The target is a stress-response A/B barrel domain-containing protein from Aeromicrobium.

Target sequence: MTQVVHTVLFELDPEQPDAVDAAVDALRALRSLPGVISMTVGPNVSPEGLAQGYTHALVAVFGSAADRDHYLTAPEHVAAVELLQPCLRHVAVVDVDVDVDVEA

Starting nanobody (VHH), numbered sequentially along the chain: EVQLLESGGGEVQPGGSLRLSCAASGFPLSDYAMHWYRQAPGKQREWVSTITTAGTTYYAESVKGRFTISRDNAKNTLYLQMSSLRAEDTAVYYCARSFSYDVRGTVWGQGTLVTVKP

Folding the sequences together gives this model.
């Protein structure tokens, strides 16, 4: 079966701390949506000097591309994206298909 | 032409109330998330409140419980009802329409001044 690893990098504006807090809380709440196997949202703690301005990341695993597509159109996801608008400077998205063996 | 025009600002005593309006033209408010921001003298513009396309409302912690964002789609007007006003609420208030992830496409109003007397 093919899972999808959905990776989103955000540059969130540190001059908008209340908006950042609200947006991160809304993103974390998306973990409970149908089809989300796992989700992590948090600040970028990379020490390498290669962050390129990205301050936060969301990494989610979906059971299928169909689950990812349903998630993207969910009302809760749309609201979280709209709540990002006050603090979002840049965003990058990379989705990767992962073949996994189903274990009993 | 896409425009936003704020009104309703003025001077108010601490504990008082004001209702700000933001008249939109050139687009239907219902198609966009709408935001209020404020900028106090010498400070960066800060987010105050958002109403999503679905009508869900969000507030900065400093105004939660005191401010209410709403809209009237028939009048194409966004509102901010402010109550229990404090001196730190003194600022120019802006409404804004954002467009998806492209913050460079944000449309701003000209602002309306709110002064809460010390």
């Amino acid at each position: 079966m093919t899972q999808v690893v959905h990776t989103v990098l955000f540059e969130l504006d540190p001059e908008q701390p209340d908006a950042v807090d609200a947006a991160v809380d809304a993103l974390r709440a998306l973990r409970s949506l149908p089809g989300v196997i796992s989700m992590t949202v948090g600040p970028n703690v990379s020490p390498e000097g290669l962050a390129q301005g990205y301050t936060h990341a969301l990494v989610a695993v979906f059971g299928s591309a169909a689950d990812r597509d349903h998630y993207l159109t969910a009302p809760e996801h749309v609201a979280a994206v709209e709540l990002l608008q006050p603090c979002l400077r840049h965003v990058a998205v990379v989705d990767v298909d992962v073949d996994v063996d189903v274990e009993a | 032409e896409v425009q936003l025009l704020e009104s309703g600002g003025g001077e108010v005593q601490p504990g008082g109330s004001l209702r700000l309006s933001c008249a939109a033209s050139g687009f239907p408010l219902s198609d966009y998330a709408m935001h209020w921001y404020r900028q106090a003298p010498g400070k960066q513009r800060e987010w105050v409140s958002t109403i999503t396309t679905a009508g869900t409302t969000y507030y900065a912690e400093s105004v939660k419980g005191r401010f209410t964002i709403s809209r009237d789609n028939a009048k194409n007007t966004l509102y901010l009802q402010m109550s229990s006003l404090r001196a730190e609420d003194t600022a120019v208030y802006y409404c804004a329409r954002s467009f998806s992830y492209d913050v460079r496409g944000t449309v701003w109003g000209q602002g309306t001044l709110v002064t809460v007397k010390p």

All structures and binding effects described here come from computational prediction, not from laboratory measurement.

The first mutant, V103F in the binder's CDR3, leaves predicted affinity about the same as that of the starting design, which remains the baseline. V103 only grazes target Q85, L88 and R89, while the larger phenylalanine rests against L88 and R89. Binder S100 loses its backbone hydrogen bond to target Q85, however, which may cancel the benefit of the added packing.

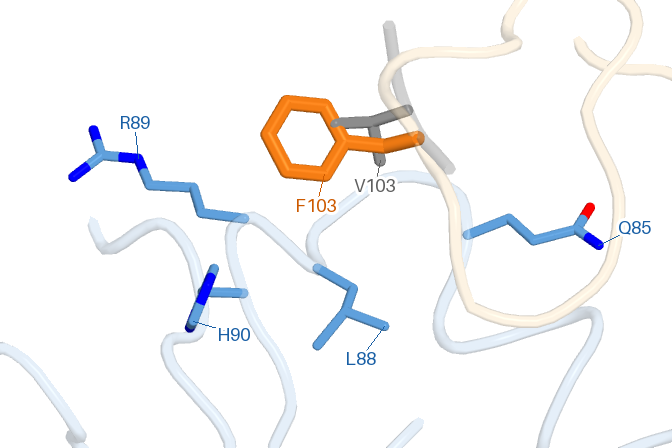
V103F beside target Q85, L88, R89 and H90, with the old side chain in gray, the new one in orange and target residues in blue. Only one of the repeated predictions is pictured each time, with dashes for its possible hydrogen bonds; a bond that most other predictions lack is treated as absent in the text.

H35I/T53R, spanning CDR1 and CDR2, has lower predicted affinity. In the baseline, H35 hydrogen-bonds to target Q85 and lies against P86, while T53 packs against target E82 and makes both backbone and side-chain hydrogen bonds to it. The mutant cannot be placed reliably on the target. Isoleucine cannot supply histidine's hydrogen bond, and arginine may be too long despite a charge that complements E82, so either could be responsible.

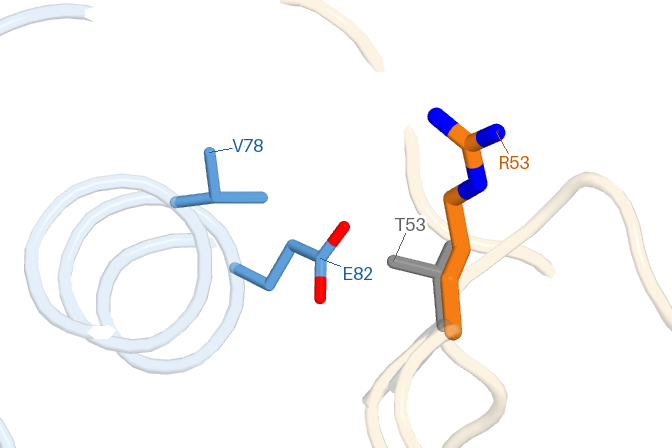
T53R overlaid on the baseline's pose, with target V78 and E82.

With T53N/S98N/F99H, predicted affinity is much lower. Besides altering T53 at target E82, this mutant changes two CDR3 residues at target Q85: S98, which sits against it, and F99, which brushes it. All three new side chains can form hydrogen bonds, yet no dependable complex emerges, and their separate effects are unknown.

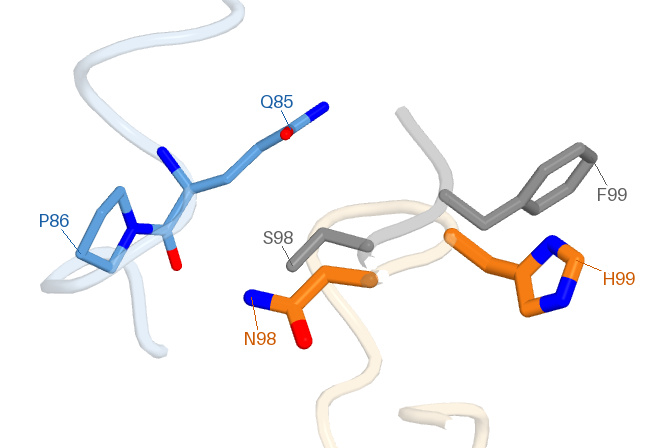
S98N and F99H overlaid on the baseline's pose, with target Q85 and P86.

P28T in CDR1 gives much lower predicted affinity. P28 has no consistent contact with the target and the mutant's binding position is uncertain, so contacts do not explain the drop. Proline restricts the backbone, which makes an indirect effect on loop shape possible in this sequence.

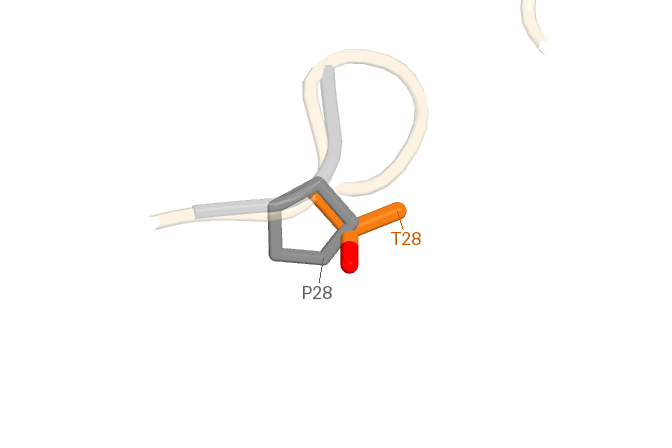
P28T overlaid on the baseline's pose, with no target residue near enough to show.

For T50F/T53H/S100Y, predicted affinity is far lower. In the baseline, T50 in CDR2 lies against target L83, T53 bonds to target E82, and S100 makes a backbone hydrogen bond to target Q85. Each small side chain becomes a bulky ring, and the mutant finds no clear pose. Crowding along the target helix is a plausible cause, though it cannot be assigned to one position.

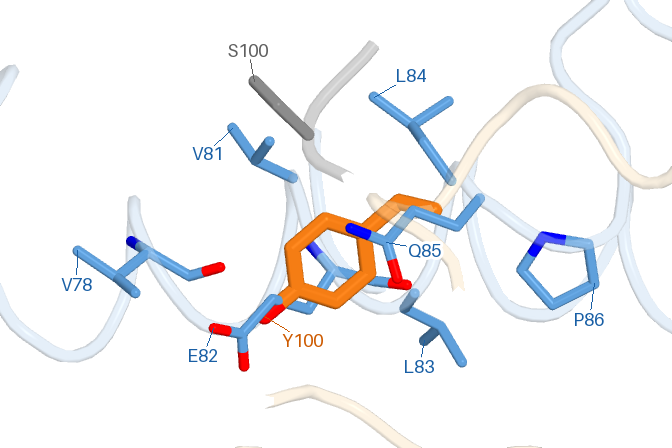
S100Y overlaid on the baseline's pose, with target V78 and V81 through P86.

Y58T, in CDR2, makes predicted affinity much lower. The tyrosine packs against target L83, and with threonine the binder has no well-defined placement. The short side chain probably cannot reach and cover that leucine as the broad aromatic ring does.

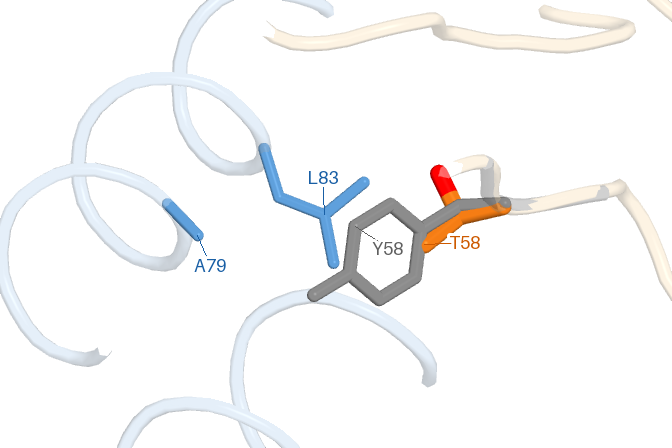
Y58T overlaid on the baseline's pose, with target A79 and L83.

P28T/F99V/V103P has higher predicted affinity and replaces the starting design as the baseline. V99 makes a backbone hydrogen bond to target Q85, which F99 only brushed. Binder S98 also gains a hydrogen bond to Q85, while binder H35 and S100 lose theirs. P103 lightly touches target L88 and R89, and T28 has no lasting contact.

The bonds around Q85 are thus rearranged, perhaps because valine and proline favor a different CDR3 shape. Since P28T alone is strongly unfavorable, its effect appears to depend on, or be outweighed by, the CDR3 substitutions. All three are carried forward, with no single one shown to cause the gain.

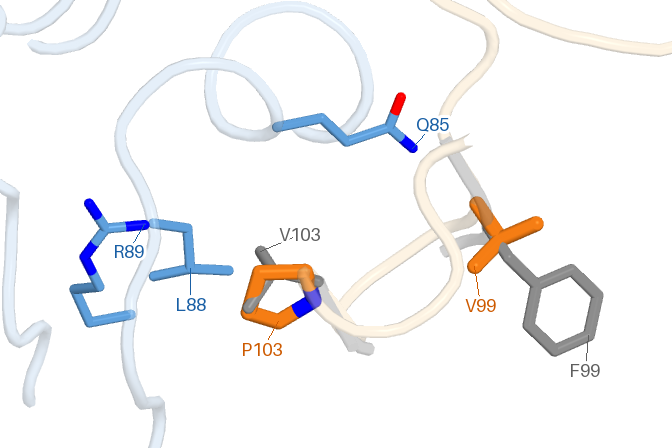
V103P and F99V with target Q85, L88 and R89.

On this baseline, A33S in CDR1 results in much lower predicted affinity. Alanine and serine both pack against target E82, so the contacts offer no explanation. One possibility is that the added hydroxyl is partly buried without a good hydrogen-bond partner.

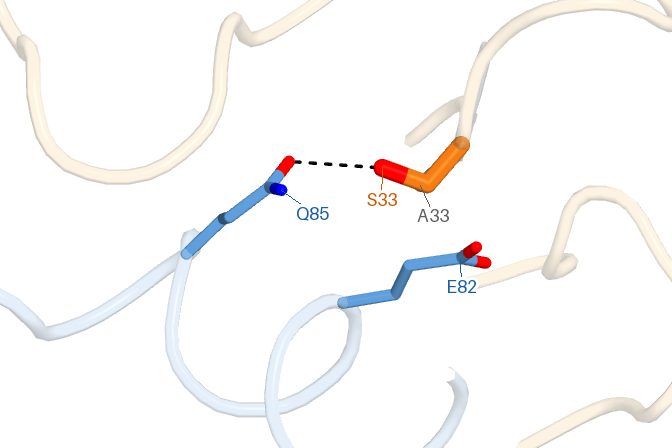
A33S with target E82 and Q85.

Predicted affinity for the CDR2 mutant T52Q is far lower. T52 nestles against target A79 and E82, whereas the glutamine version yields no trustworthy pose. A longer, more flexible polar side chain may not fit so close to the helix.

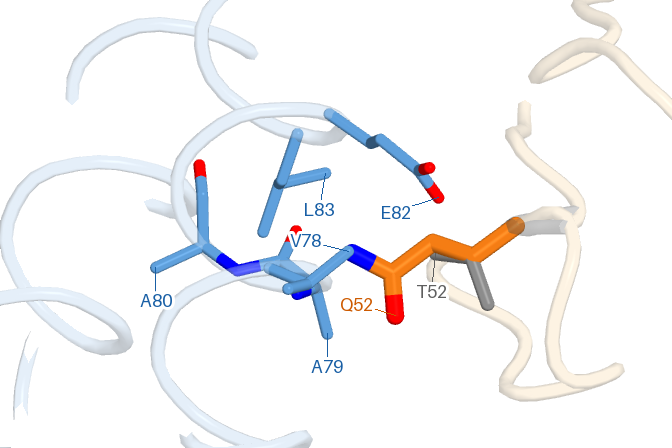
T52Q overlaid on the baseline's pose, with target V78, A79, A80, E82 and L83.

T53N on its own leads to much lower predicted affinity. The baseline's packing and hydrogen bonds between T53 and target E82 give way to an uncertain complex. Asparagine can also donate hydrogen bonds, so the result suggests that threonine's compact shape and the placement of its hydroxyl matter more than polarity alone.

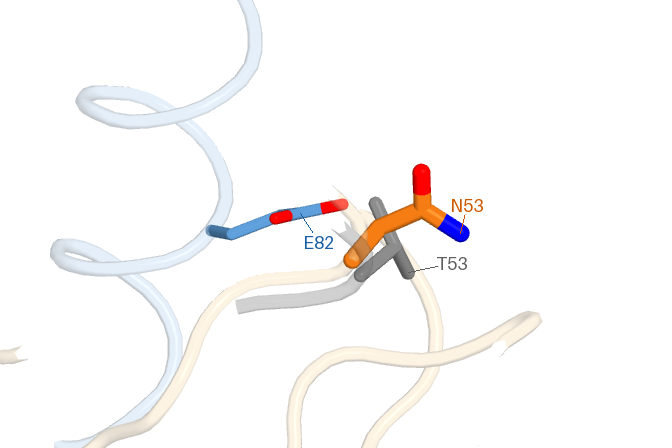
T53N with target E82.

With T52V, predicted affinity is higher, and this mutant becomes the baseline. Valine keeps threonine's packing against target A79 and E82, having nearly the same shape with a methyl in place of the hydroxyl. That probably suits the alanine methyl and the hydrocarbon part of the glutamate, and avoids the cost of stripping water from a polar group. The gain comes even though binder V99 loses its backbone hydrogen bond to target Q85.

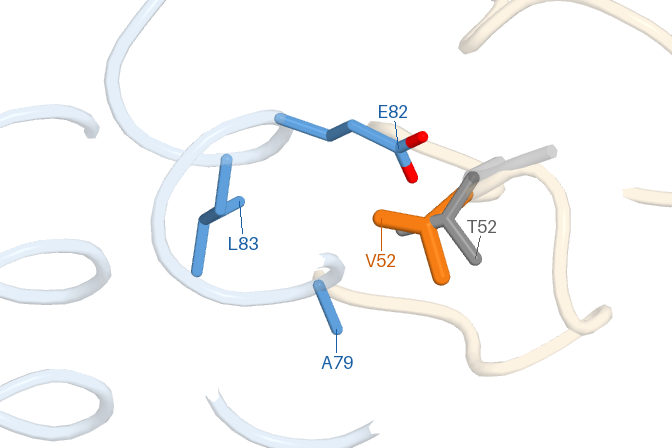
T52V with target A79, E82 and L83.

A33G has lower predicted affinity. Without the methyl group, position 33 hardly reaches target E82, and binder T53 also stops packing against that residue. Binder V99 regains its backbone hydrogen bond to target Q85, but this does not make up the loss. Together with A33S, the result suggests that a small nonpolar side chain fits best here.

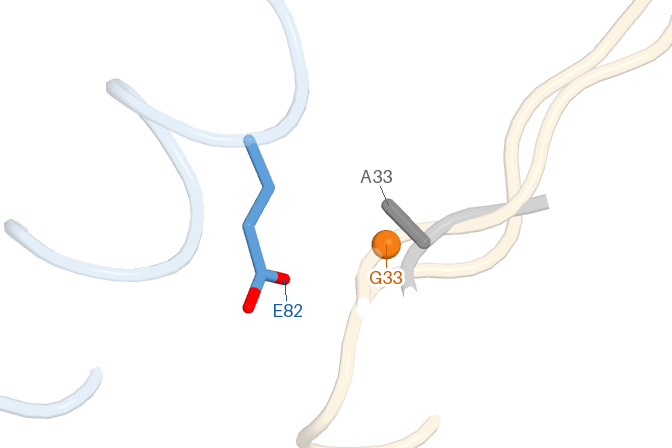
A33G with target E82.

V52T/V99W shows much lower predicted affinity. The restored threonine packs against target A79 but no longer against E82. W99 makes a backbone hydrogen bond to target Q85, which V99 only grazes, and binder framework residue W47 gains contact with target L83. Giving up the favorable valine probably contributes to the drop, and the bulky tryptophan may disturb CDR3, but their shares are unresolved.

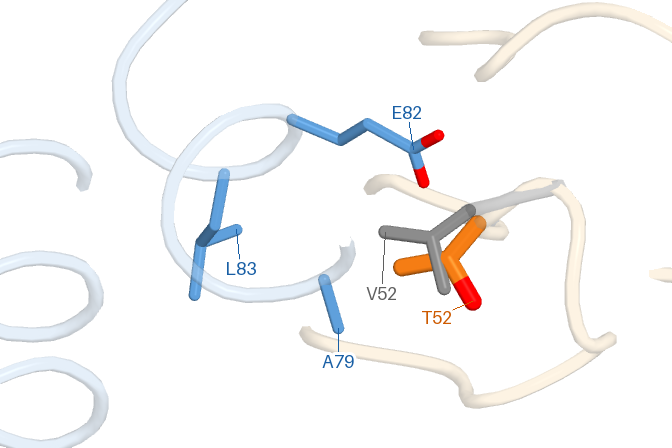
V52T with target A79, E82 and L83.

For V52H, predicted affinity is far lower. Valine's fit against target A79 and E82 is replaced by an arrangement too uncertain to interpret. Histidine, like glutamine, is larger and more polar than valine, which supports the idea that this position has room only for a compact side chain.

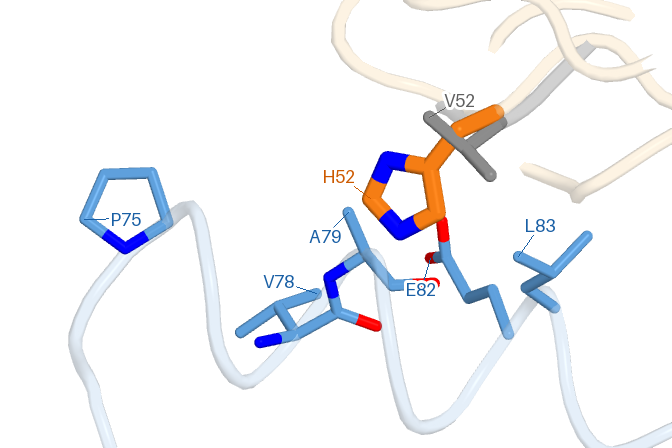
V52H overlaid on the baseline's pose, with target P75, V78, A79, E82 and L83.

V52T/S100P/D102Y leaves predicted affinity essentially unchanged and is not carried forward. Here T52 keeps contact with both target A79 and E82. In CDR3, P100 skims target V81 and Q85, where serine also skimmed E82, and Y102 touches target Q85 as lightly as aspartate did. Binder W47 gains packing against target L83, and binder P103 against target R89. These additions may offset the loss of valine, so a neutral total need not mean that each substitution is neutral.

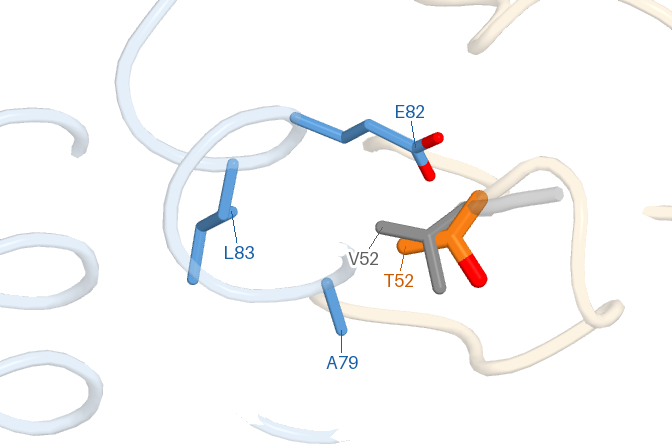
V52T shown among target A79, E82 and L83.

With T50V/V99Y, predicted affinity is much lower. In the baseline T50 rests against target L83 and V99 just reaches target Q85, but the mutant has no reliable pose. The threonine hydroxyl may matter at position 50, or an aromatic ring may be unwelcome at 99, as the phenylalanine and tryptophan versions also hint. This pair does not distinguish the two explanations.

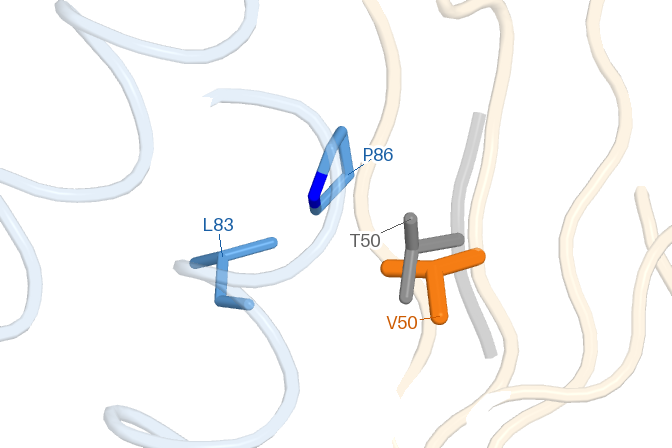
T50V with target L83 and P86.

S100G keeps predicted affinity about level, so the baseline stays. Serine makes only glancing contact with target V81, E82 and Q85, while glycine forms a backbone hydrogen bond to Q85. The serine side chain seems to contribute little, and glycine's added flexibility may cost about as much as the new bond provides.

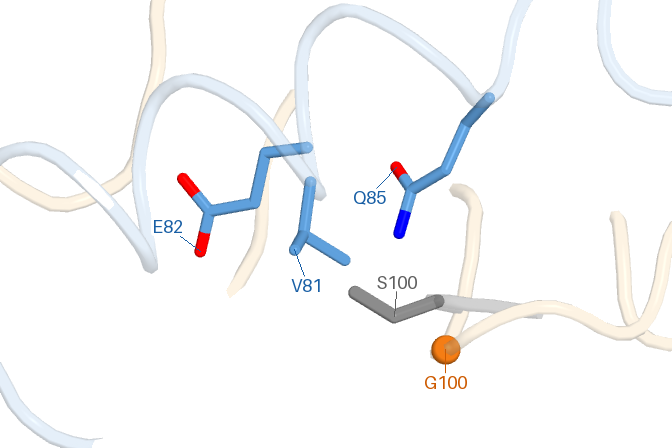
S100G with target V81, E82 and Q85.

S100P/G105E, both in CDR3, gives higher predicted affinity and becomes the baseline. P100 retains serine's light contact with target V81 and Q85 but not E82, and neither glycine nor glutamate at 105 consistently meets the target. Direct contacts therefore do not explain the gain. Adding a proline and removing a glycine both restrict backbone motion and could steady the loop, but neither substitution is tested alone.

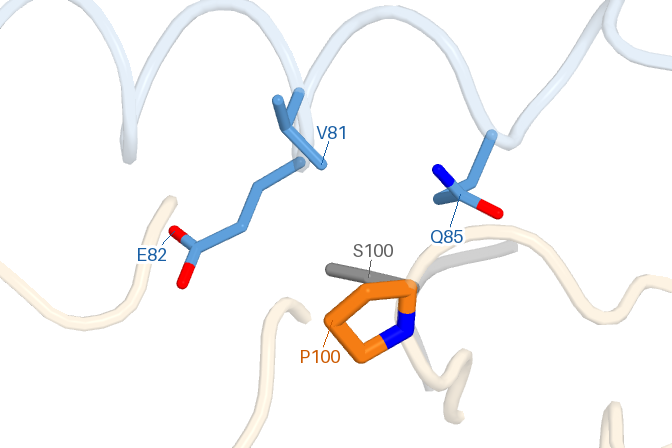
S100P with target V81, E82 and Q85.

The best design overall is this last baseline, P28T/T52V/F99V/S100P/V103P/G105E, whose predicted affinity is much higher than the starting nanobody's and whose interface is modelled with confidence.

Final sequence: EVQLLESGGGEVQPGGSLRLSCAASGFTLSDYAMHWYRQAPGKQREWVSTIVTAGTTYYAESVKGRFTISRDNAKNTLYLQMSSLRAEDTAVYYCARSVPYDPRETVWGQGTLVTVKP

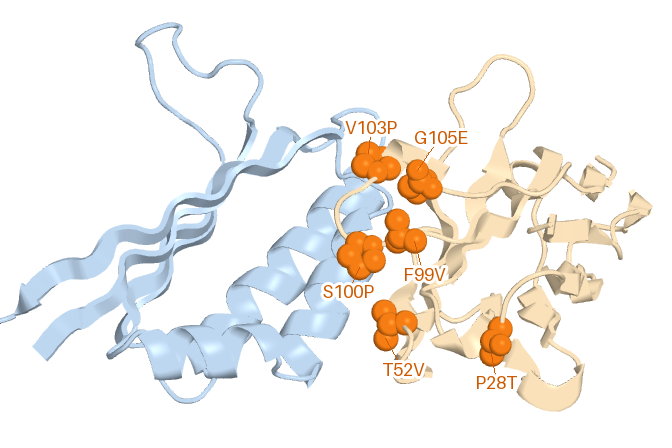
The final complex, with the target in pale blue, the binder in pale orange and side chains that differ from the start as orange spheres.

The predictions favor a binder that fits compact side chains against the target helix around A79, E82 and L83. On the binder, that means alanine at 33, a small branched hydrophobic residue such as valine at 52, and threonine at 53 to hydrogen-bond to target E82. Binder T50 and the aromatic Y58 cover target L83.

The binder's framework carries another part of the modelled interface, although no mutant probes it. W47 spreads its large ring across target D18, A19, A22, L83 and P86. Binder R45 and W47 make backbone hydrogen bonds to target Q16, binder Q44 bonds to target E15, and binder A60 meets target D18. Binder Y37 joins H35 of CDR1 against target P86.

In CDR3, S98 lies against target Q85, while Y101 covers target V81 and V91 and makes a backbone hydrogen bond to Q85. Around them, the predictions favor V99, P100, P103 and E105, which arrive in combinations and may act through loop shape. They disfavor larger polar residues at 52, serine or glycine at 33, threonine at 58 and every tested mutant that replaces T53 or T50. An extra hydrogen bond to target Q85 is not by itself a sign of higher predicted affinity, especially when packing against target E82 is lost.